The starting design was an antibody Fv modelled against an esterase from a Flavobacteriales bacterium, where it sat on a lysine-rich helix near the C-terminus and an adjoining hydrophobic patch.

Target: MRVKLKIPNFFHFETLMKVRVTDLNYGQHMGNDVFLSFAHESRVRYFKTIQMTERNFFGCPLIMVDSIVKYKSQAFLGDEIRIKISVVNCTSHGFQLFYLLKNNQTQIDVAYIQTSMVFYNYDNEKIMPFPKKFKDYLKIKN

Starting design: VH: QVQLQQPGAELVQPGTSVRLSCKASGYTFTSFDIHWVKQRPGQGLEWIGEIDPENDETNYNEKFKTKATLTVDKSSSTAYMQLSSLTSEDSAVYYCTRGSEEIVAFAYWGQGTLVTVSA VL: DIQMTQSPASLSASVGETVTITCRASGNRDSKVAWYQQKQGKSPQLLVYNSDKLADGVPSRFSGSESGTQYSLKINSLQPEDFGSYYCQHVFPFSTTFGSGTKLELK

Here is the predicted structure of the unmutated complex.
């Protein structure tokens, strides 16, 4: 069964990133592995705007446990990529981030990315419950 | 029905400490943070801090970090605020308050405790 | 920490007038604001949350709005029971700040 990603109706954050020469593969377009690097940079930027980090996200560390990348079109040197982030699919112990990557000049979708994030305590090596303060944050953003 | 019950008044001497209580009823005490707010006579509202009754975690307004200490007693569903080294600047009404399931802002308020610091 | 600059500090108005009270946040445009009414000798009461949503039981003559870092509380057609003090509040998990307040007095 193919996994299908639905584009959310609401986005919590966006940022712009340019495709650099170090992002290219031998075919002169953005390498498949680079999409996850763009997602990572963009979520760190998002967390910074709300004074959070991956080590302290509403009082608890986060780990990424899986990811899905759906490639829509190629990106080339100097392309400006708009990355929009949405918090989706909250559970008792985590949530997912959806990333819409769009060419800012052409408006063509480049990729859809979804990462699964889990609350984790490194000291006792346990998955932790969804923080009450993060529920509060999401109530405010709706 | 949600209630936050506070004593009406406390008369205290300068240089001493006082512990104010906020007894919660009508809901699961550990499900919501308790916030404390100061209001001097004729003045505005100042947020003091908050406590999570589930795990005792606190966050304080920096202005009150050495003045106020927040605690809870889960068995009696009561939140406490201790004010130390009392001066006339501490004479005020002190409220406890909380949000609701849908609202992060302060939907429920205690009636307030008037603390009077006099020689 | 976000500072909230509330204006005006006091306001005189007549029954039936429309008034607007404003707050300006010092930064972080992701903020939401609450508005409270406080009558003499009483606890504050929540009027508006999330900048523009009315709390239960609040008359529709009250409304909240936001534009950039500026937040407004509008009271249409003032009633005698609307006189008192009004406070804005920056609402964010882990920290919160009140505005300095506005006294709304009968002219």
């Amino acid at each position: 069964m193919r996994v299908k990603l639905k584009i959310p109706n609401f986005f919590h954050f966006e940022t712009l990133m340019k495709v650099r020469v170090t992002d290219l593969n031998y075919g002169q377009h953005m390498g498949n592995d680079v999409f996850l690097s763009f997602a990572h940079e963009s979520r760190v930027r998002y967390f910074k705007t709300i004074q959070m980090t991956e080590r302290n996200f509403f009082g608890c560390p986060l780990i990424m446990v899986d990811s899905i990348v759906k490639y829509k079109s190629q990106a080339f040197l100097g392309d400006e990529i708009r990355i929009k982030i949405s918090v989706v699919n909250c559970t008792s112990h985590g949530f997912q981030l959806f990333y819409l990557l769009k060419n800012n000049q052409t408006q063509i979708d480049v990729a859809y990315i979804q990462t699964s994030m889990v609350f984790y305590n490194y000291d006792n090596e346990k998955i932790m419950p969804f923080p009450k303060k993060f529920k509060d944050y999401l109530k405010i953003k709706n | 029905q949600v209630q936050l019950q506070q004593p009406g008044a406390e008369l205290v001497q300068p240089g001493t400490s006082v512990r104010l209580s906020c007894k919660a009823s009508g809901y699961t005490f550990t499900s919501f943070d308790i916030h404390w707010v100061k209001q001097r006579p004729g003045q505005g509202l100042e947020w003091i801090g908050e406590i999570d009754p589930e795990n005792d975690e606190t966050n304080y307004n920096e202005k009150f970090k050495t003045k106020a200490t927040l605690t809870v007693d889960k068995s009696s569903s009561t939140a406490y605020m201790q004010l130390s080294s009392l001066t006339s600047e501490d004479s005020a009404v002190y409220y406890c308050t909380r949000g609701s399931e849908e609202i992060v802002a302060f939907a429920y308020w205690g009636q307030g405790t008037l603390v009077t610091v006099s020689a | 920490d976000i500072q909230m600059t509330q204006s005006p500090a006091s306001l005189s108005a007549s029954v039936g007038e429309t008034v607007t009270i404003t707050c300006r946040a010092s930064g972080n445009r992701d903020s939401k604001v609450a508005w409270y009414q406080q009558k003499q000798g009483k606890s504050p009461q929540l009027l508006v949350y999330n900048s523009d949503k009315l709390a239960d039981g609040v008359p529709s003559r009250f409304s909240g709005s936001e534009s950039g870092t500026q937040y407004s509380l509008k009271i249409n057609s003032l009633q005698p029971e609307d006189f008192g003090s009004y406070y804005c509040q920056h609402v964010f998990p882990f920290s919160t700040t009140f505005g300095s307040g506005t006294k709304l007095e009968l002219k």

All structures and binding effects here were computed, not observed. Numbering runs sequentially along each chain; binder residues are marked VH or VL, and unmarked residues are the target's.

VH Asp33, VH Glu50 and VH Asp52 formed an acidic cluster around Lys132 and Lys133. VH Val104 lay against the helix, VL Pro93 and VL Phe94 covered Phe58, and VL Asp30 paired with Lys141. Each trial modified the baseline, meaning the best design so far, and its substitutions were discarded unless predicted binding improved.

## Trial 1

VH D33P, VH E102N and VL K32R came first. The aspartate had bridged Lys132 and Lys133, the glutamate had grazed Lys139, and the lysine had rested on Ile140. Modelled with the target, this variant was a far weaker binder. It could not be placed reliably, perhaps because proline distorted the first VH loop.

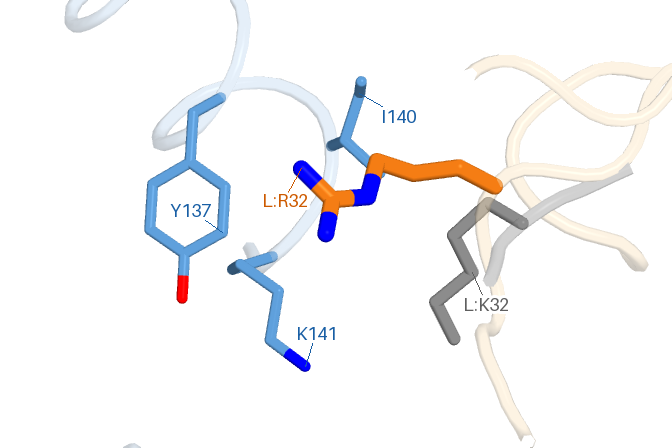
VL K32R overlaid on the baseline pose near Ile140 and Lys141, with the old side chain gray, the new orange and target residues blue. In every panel, a dashed line is a polar contact in that particular model; only those that persist from model to model count as bonds in the text.

## Trial 2

VL K32R, at the Ile140 contact, was next paired with VH D33S, removing an aspartate that bridged both lysines but lay near the like-charged Asp136. Predicted binding improved, and both substitutions entered the baseline. VH Ser33 made no stable contact, while VL Arg32 rested on Ile140, close to the positive Lys141. Contacts gained elsewhere may explain the result: VH Glu54 paired with Lys132, and VL Asp30 met Ile50 and hydrogen-bonded to Tyr137.

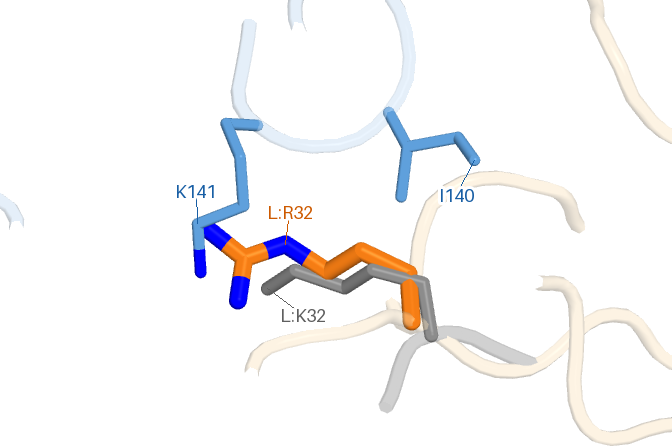
VL K32R beside Ile140 and Lys141.

## Trial 3

VH D56G, VL S31I and VL T96Y changed residues of which only the serine had brushed the target, at Ile140 and Lys141. The computed consequence was a gain in binding, and all three were kept. VL Tyr96 hydrogen-bonded to Lys133, whereas the other two made no lasting contact. The tyrosine's longer reach plausibly outweighed the contacts lost by VL Asp30 (Ile50, Tyr137) and VL Val91 (Ile140), although its effect was not isolated.

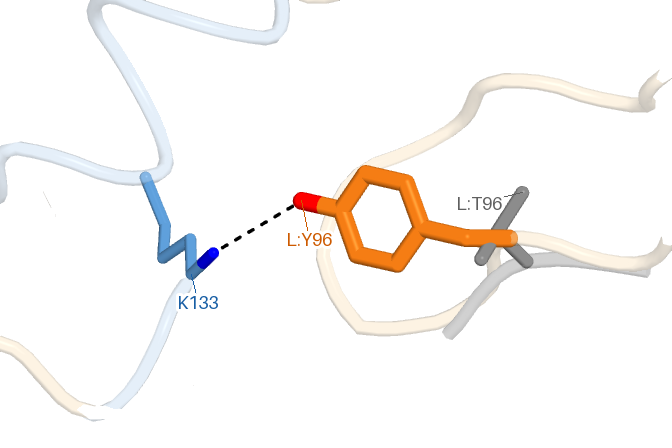
VL T96Y beside Lys133.

## Trial 4

VH E50R and VL D30E altered the partners of Lys133 and Lys141, while VH E101P and VL N50D altered residues hydrogen-bonded to Lys139. In their presence, modelled binding appeared greatly diminished. No dependable structure emerged, but an arginine facing Lys133 probably turned attraction into repulsion.

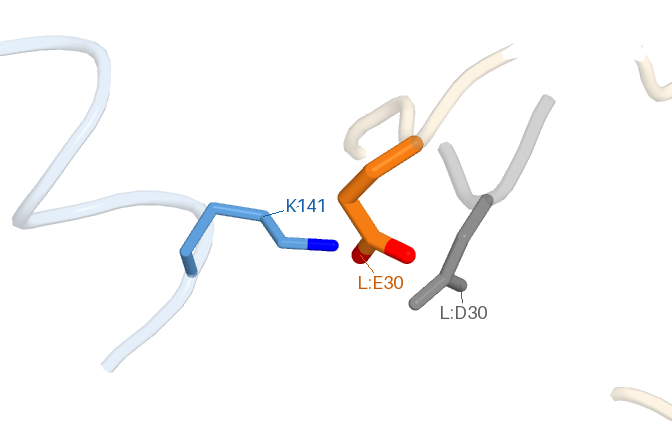
VL D30E near Lys141, overlaid on the baseline pose.

## Trial 5

VH A107E changed a residue without stable contacts, VL R29V one that skimmed Gln51, and VL D30V the partner of Lys141. The variant was expected to bind much more weakly than the baseline. Its placement was uncertain and the cause unclear, though valine may have suited the polar site at VL position 30 poorly.

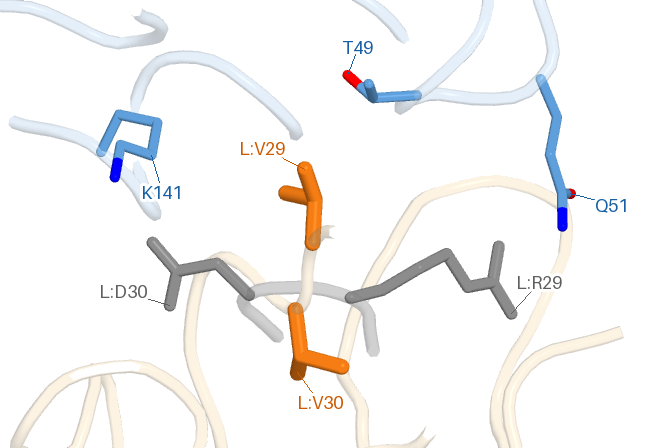
VL D30V and VL R29V with Thr49, Gln51 and Lys141.

## Trial 6

VL P93F and VL F94V replaced the pair covering Phe58 and Lys133, alongside VL R29S near Gln51 and VL N50Y at a contact with Lys139 and Ile140. In the model, this was a much weaker binder, without a settled orientation. Enlarging one member of the pair while shrinking the other may have spoiled their fit.

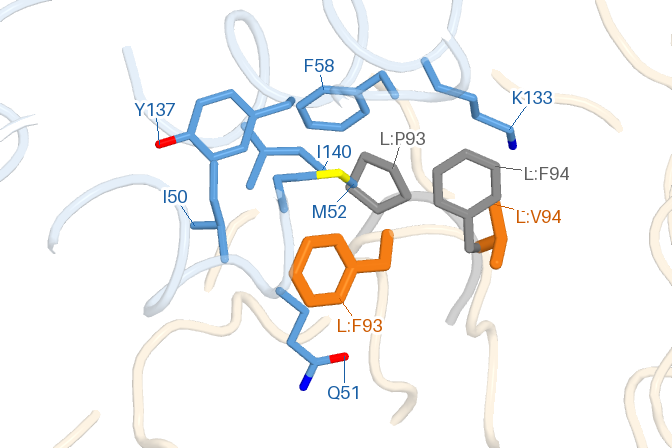
VL P93F and VL F94V with Met52, Phe58, Lys133 and Tyr137.

## Trial 7

VH E50W, VH E54Q and VL D30W removed acids paired with Lys133, Lys132 and Lys141, respectively, and VL Y96Q replaced another partner of Lys133. Predicted binding deteriorated sharply. New contacts could not be assigned, but losing so much negative charge probably weakened attraction to this basic surface.

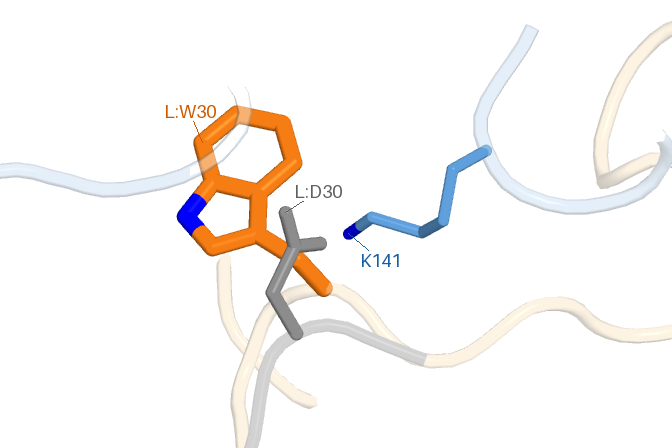
VL D30W near Lys141, superimposed on the baseline pose.

## Trial 8

VH D52Y, VL R29S and VL R32W replaced residues that had bridged to Lys132, grazed Gln51 and leaned on Ile140. The computed result was a large loss of binding, with no trustworthy pose. A missing salt bridge and two bulky rings were plausible causes.

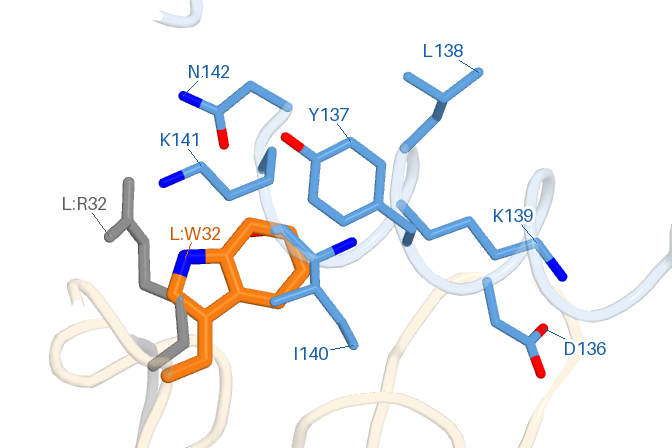
VL R32W near Lys139, Ile140 and Lys141, overlaid on the baseline pose.

## Trial 9

VL R32K reverted the residue on Ile140, VL Y96W replaced the tyrosine bonded to Lys133, and VH F32L and VL A55L changed residues without lasting contacts. With these present, modelled binding appeared strongly reduced. VL Lys32 still met Ile140, but VL Trp96 only brushed Lys133, and VL Asn50 lost its bond to the Lys139 backbone. Tryptophan lacks tyrosine's hydroxyl, suggesting that an aromatic ring alone was insufficient, though the other substitutions may have contributed.

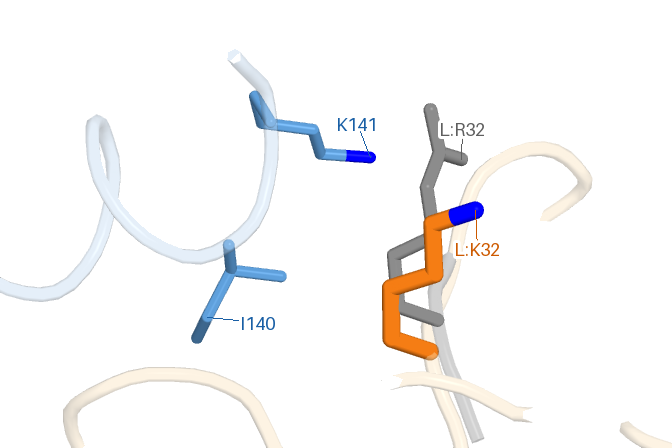
VL R32K beside Ile140 and Lys141.

## Trial 10

VH E50D and VL D30W changed the partners of Lys133 and Lys141, VL N50V a residue bonded to Lys139, and VL F94R the ring on Met52, Phe58 and Lys133. Expected binding fell far below the baseline. Although the complex remained unresolved, arginine seemed ill suited to a hydrophobic patch bordered by lysine.

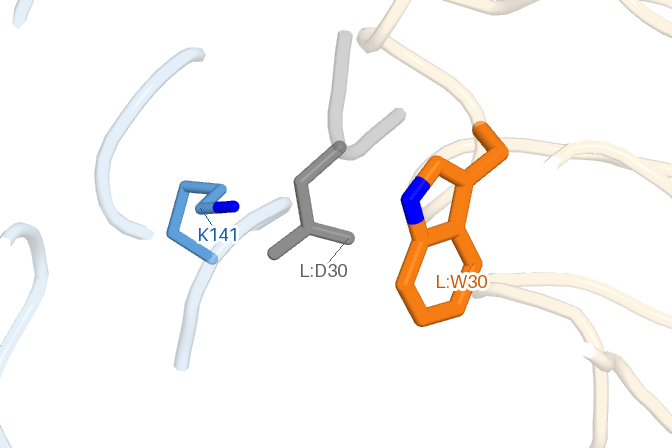
VL D30W and Lys141, overlaid on the baseline pose.

## Trial 11

VH D52H and VH E54G removed both acids paired with Lys132, while VL P93A replaced the proline against Phe58, Lys133, Asp136 and Tyr137. The modelled variant was a far poorer binder and could not be positioned with confidence. Lys132 presumably lost its counter-charges, and alanine may have loosened the third VL loop.

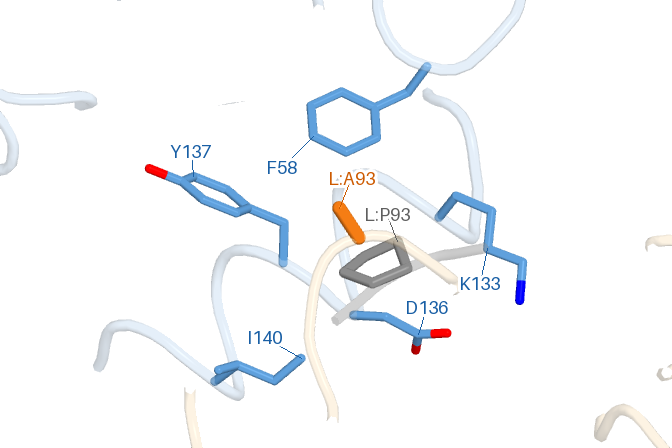
VL P93A near Phe58, Lys133 and Tyr137, superimposed on the baseline pose.

## Trial 12

VH E50W and VH D52V replaced the partners of Lys133 and Lys132, and VH V104Y enlarged the residue against Asp136, Lys139 and Ile140. Predicted binding worsened greatly. Without a reliable structure, lost charge pairing and crowding against the helix could only be suspected.

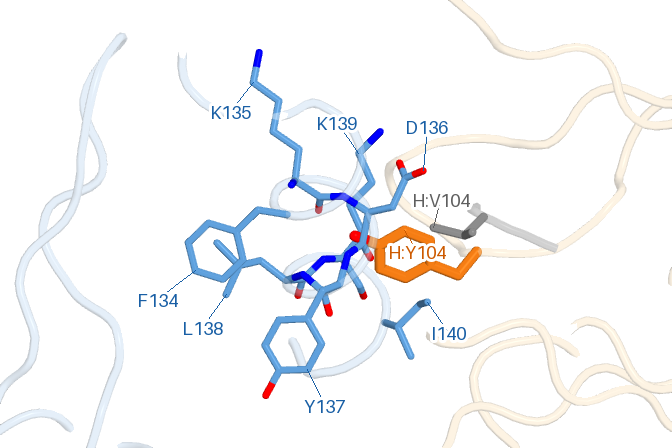
VH V104Y near Asp136, Lys139 and Ile140, overlaid on the baseline pose.

## Trial 13

VH E101I changed a residue whose backbone bonded to Lys139, VH V104I the valine on the helix, and VL P93Y the proline on Phe58. The computed consequence was a heavy loss of binding, and no clear pose emerged. The two packing sites may have had little room for larger side chains.

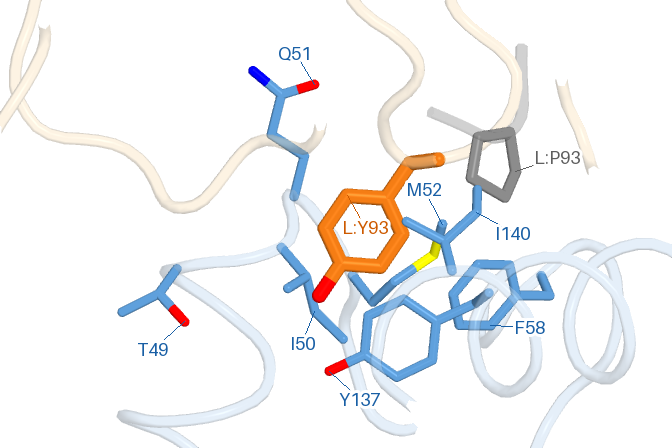
VL P93Y near Met52, Phe58 and Tyr137, superimposed on the baseline pose.

## Trial 14

VH S100V replaced a serine that skimmed Lys139, and VL D30E lengthened the acid paired with Lys141. In their presence, modelled binding appeared much diminished, and the geometry was uncertain. Because charge was conserved, side-chain length or loop shape was the likelier cause.

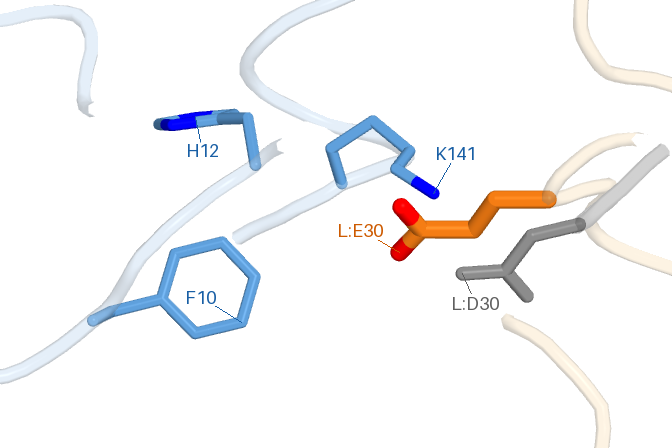
VL D30E near Phe10, His12 and Lys141, overlaid on the baseline pose.

## Trial 15

VH S33D restored aspartate where serine had made no stable contact, and VL D30S removed the partner of Lys141. VL R29I and VL V91P changed residues that grazed Gln51 and Ile140. The variant was expected to bind more strongly than the baseline, and replaced it.

The pose shifted. VH Asp33 again bridged Lys132 and Lys133, VL Ile29 lay against Ile50 and Gln51, and VL Ser30 hydrogen-bonded to Asn142, including backbone to backbone. VL Pro91 only brushed Ile140. VL Ile31 now reached Tyr137 and Ile140, while VL Arg32 escaped the charge of Lys141 and bonded to the Lys139 backbone, which VL Asn50 released. VH Glu54 lost its bridge to Lys132. A closer fit of the first VL loop probably helped, but no single substitution could be credited.

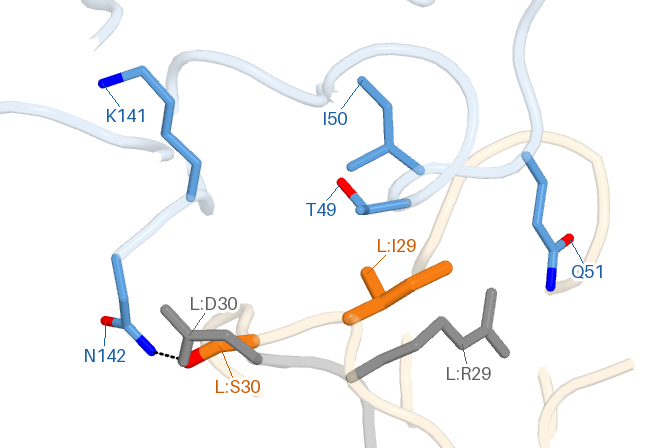
VL D30S and VL R29I with Ile50, Gln51, Lys141 and Asn142.

## Trial 16

VH E50Q neutralised a partner of Lys133, and VL I31T shrank the residue on Tyr137 and Ile140. Modelled in complex, the variant was a far weaker binder with no dependable placement. Losing the salt bridge, the hydrophobic packing or both could account for this.

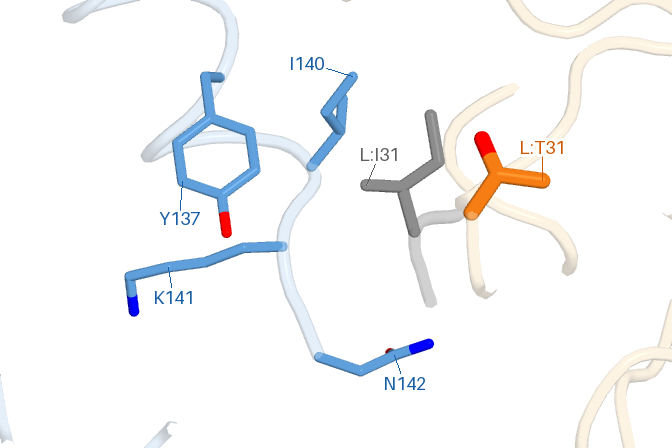
VL I31T near Tyr137 and Ile140, superimposed on the baseline pose.

## The final design and the target's preferences

The best design came from trial 15. It carried VH D56G and VL R29I, D30S, S31I, K32R, V91P and T96Y, and was predicted to bind far better than the start, with moderate confidence in its interface.

Final design: VH: QVQLQQPGAELVQPGTSVRLSCKASGYTFTSFDIHWVKQRPGQGLEWIGEIDPENGETNYNEKFKTKATLTVDKSSSTAYMQLSSLTSEDSAVYYCTRGSEEIVAFAYWGQGTLVTVSA VL: DIQMTQSPASLSASVGETVTITCRASGNISIRVAWYQQKQGKSPQLLVYNSDKLADGVPSRFSGSESGTQYSLKINSLQPEDFGSYYCQHPFPFSYTFGSGTKLELK

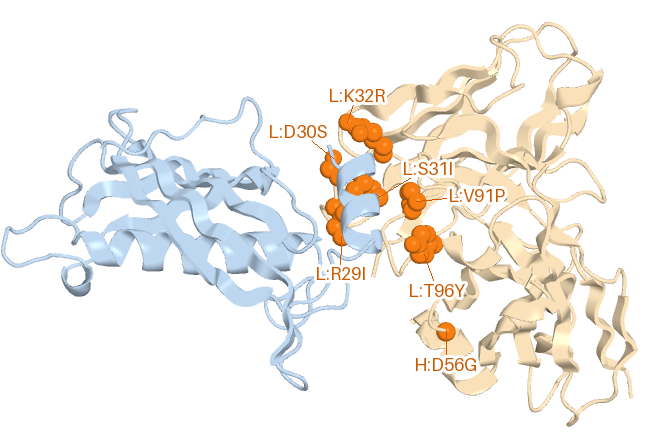
The final complex, with the target pale blue, the binder pale orange and side chains differing from the start as orange spheres.

The predictions favored acids at VH positions 33, 50 and 52 around Lys132 and Lys133, supported by a hydrogen bond from VL Tyr96, although serine was tolerated at VH position 33. They favored VL Phe92, VL Pro93 and VL Phe94 over the Phe58 patch, and compact VH Val104 against the helix, near the backbone bond from VH Glu101 to Lys139. In the first VL loop, they preferred isoleucines at 29 and 31 for packing, a small polar residue at 30, and arginine at 32 to engage the target's backbone.

Because substitutions always came in groups, the cautions remained inferences. The predictions argued against stripping the acidic cluster, adding positive charge beside Lys133, reshaping VL Pro93 and VL Phe94, and placing bulky rings at VL positions 30 and 32 or VH position 104.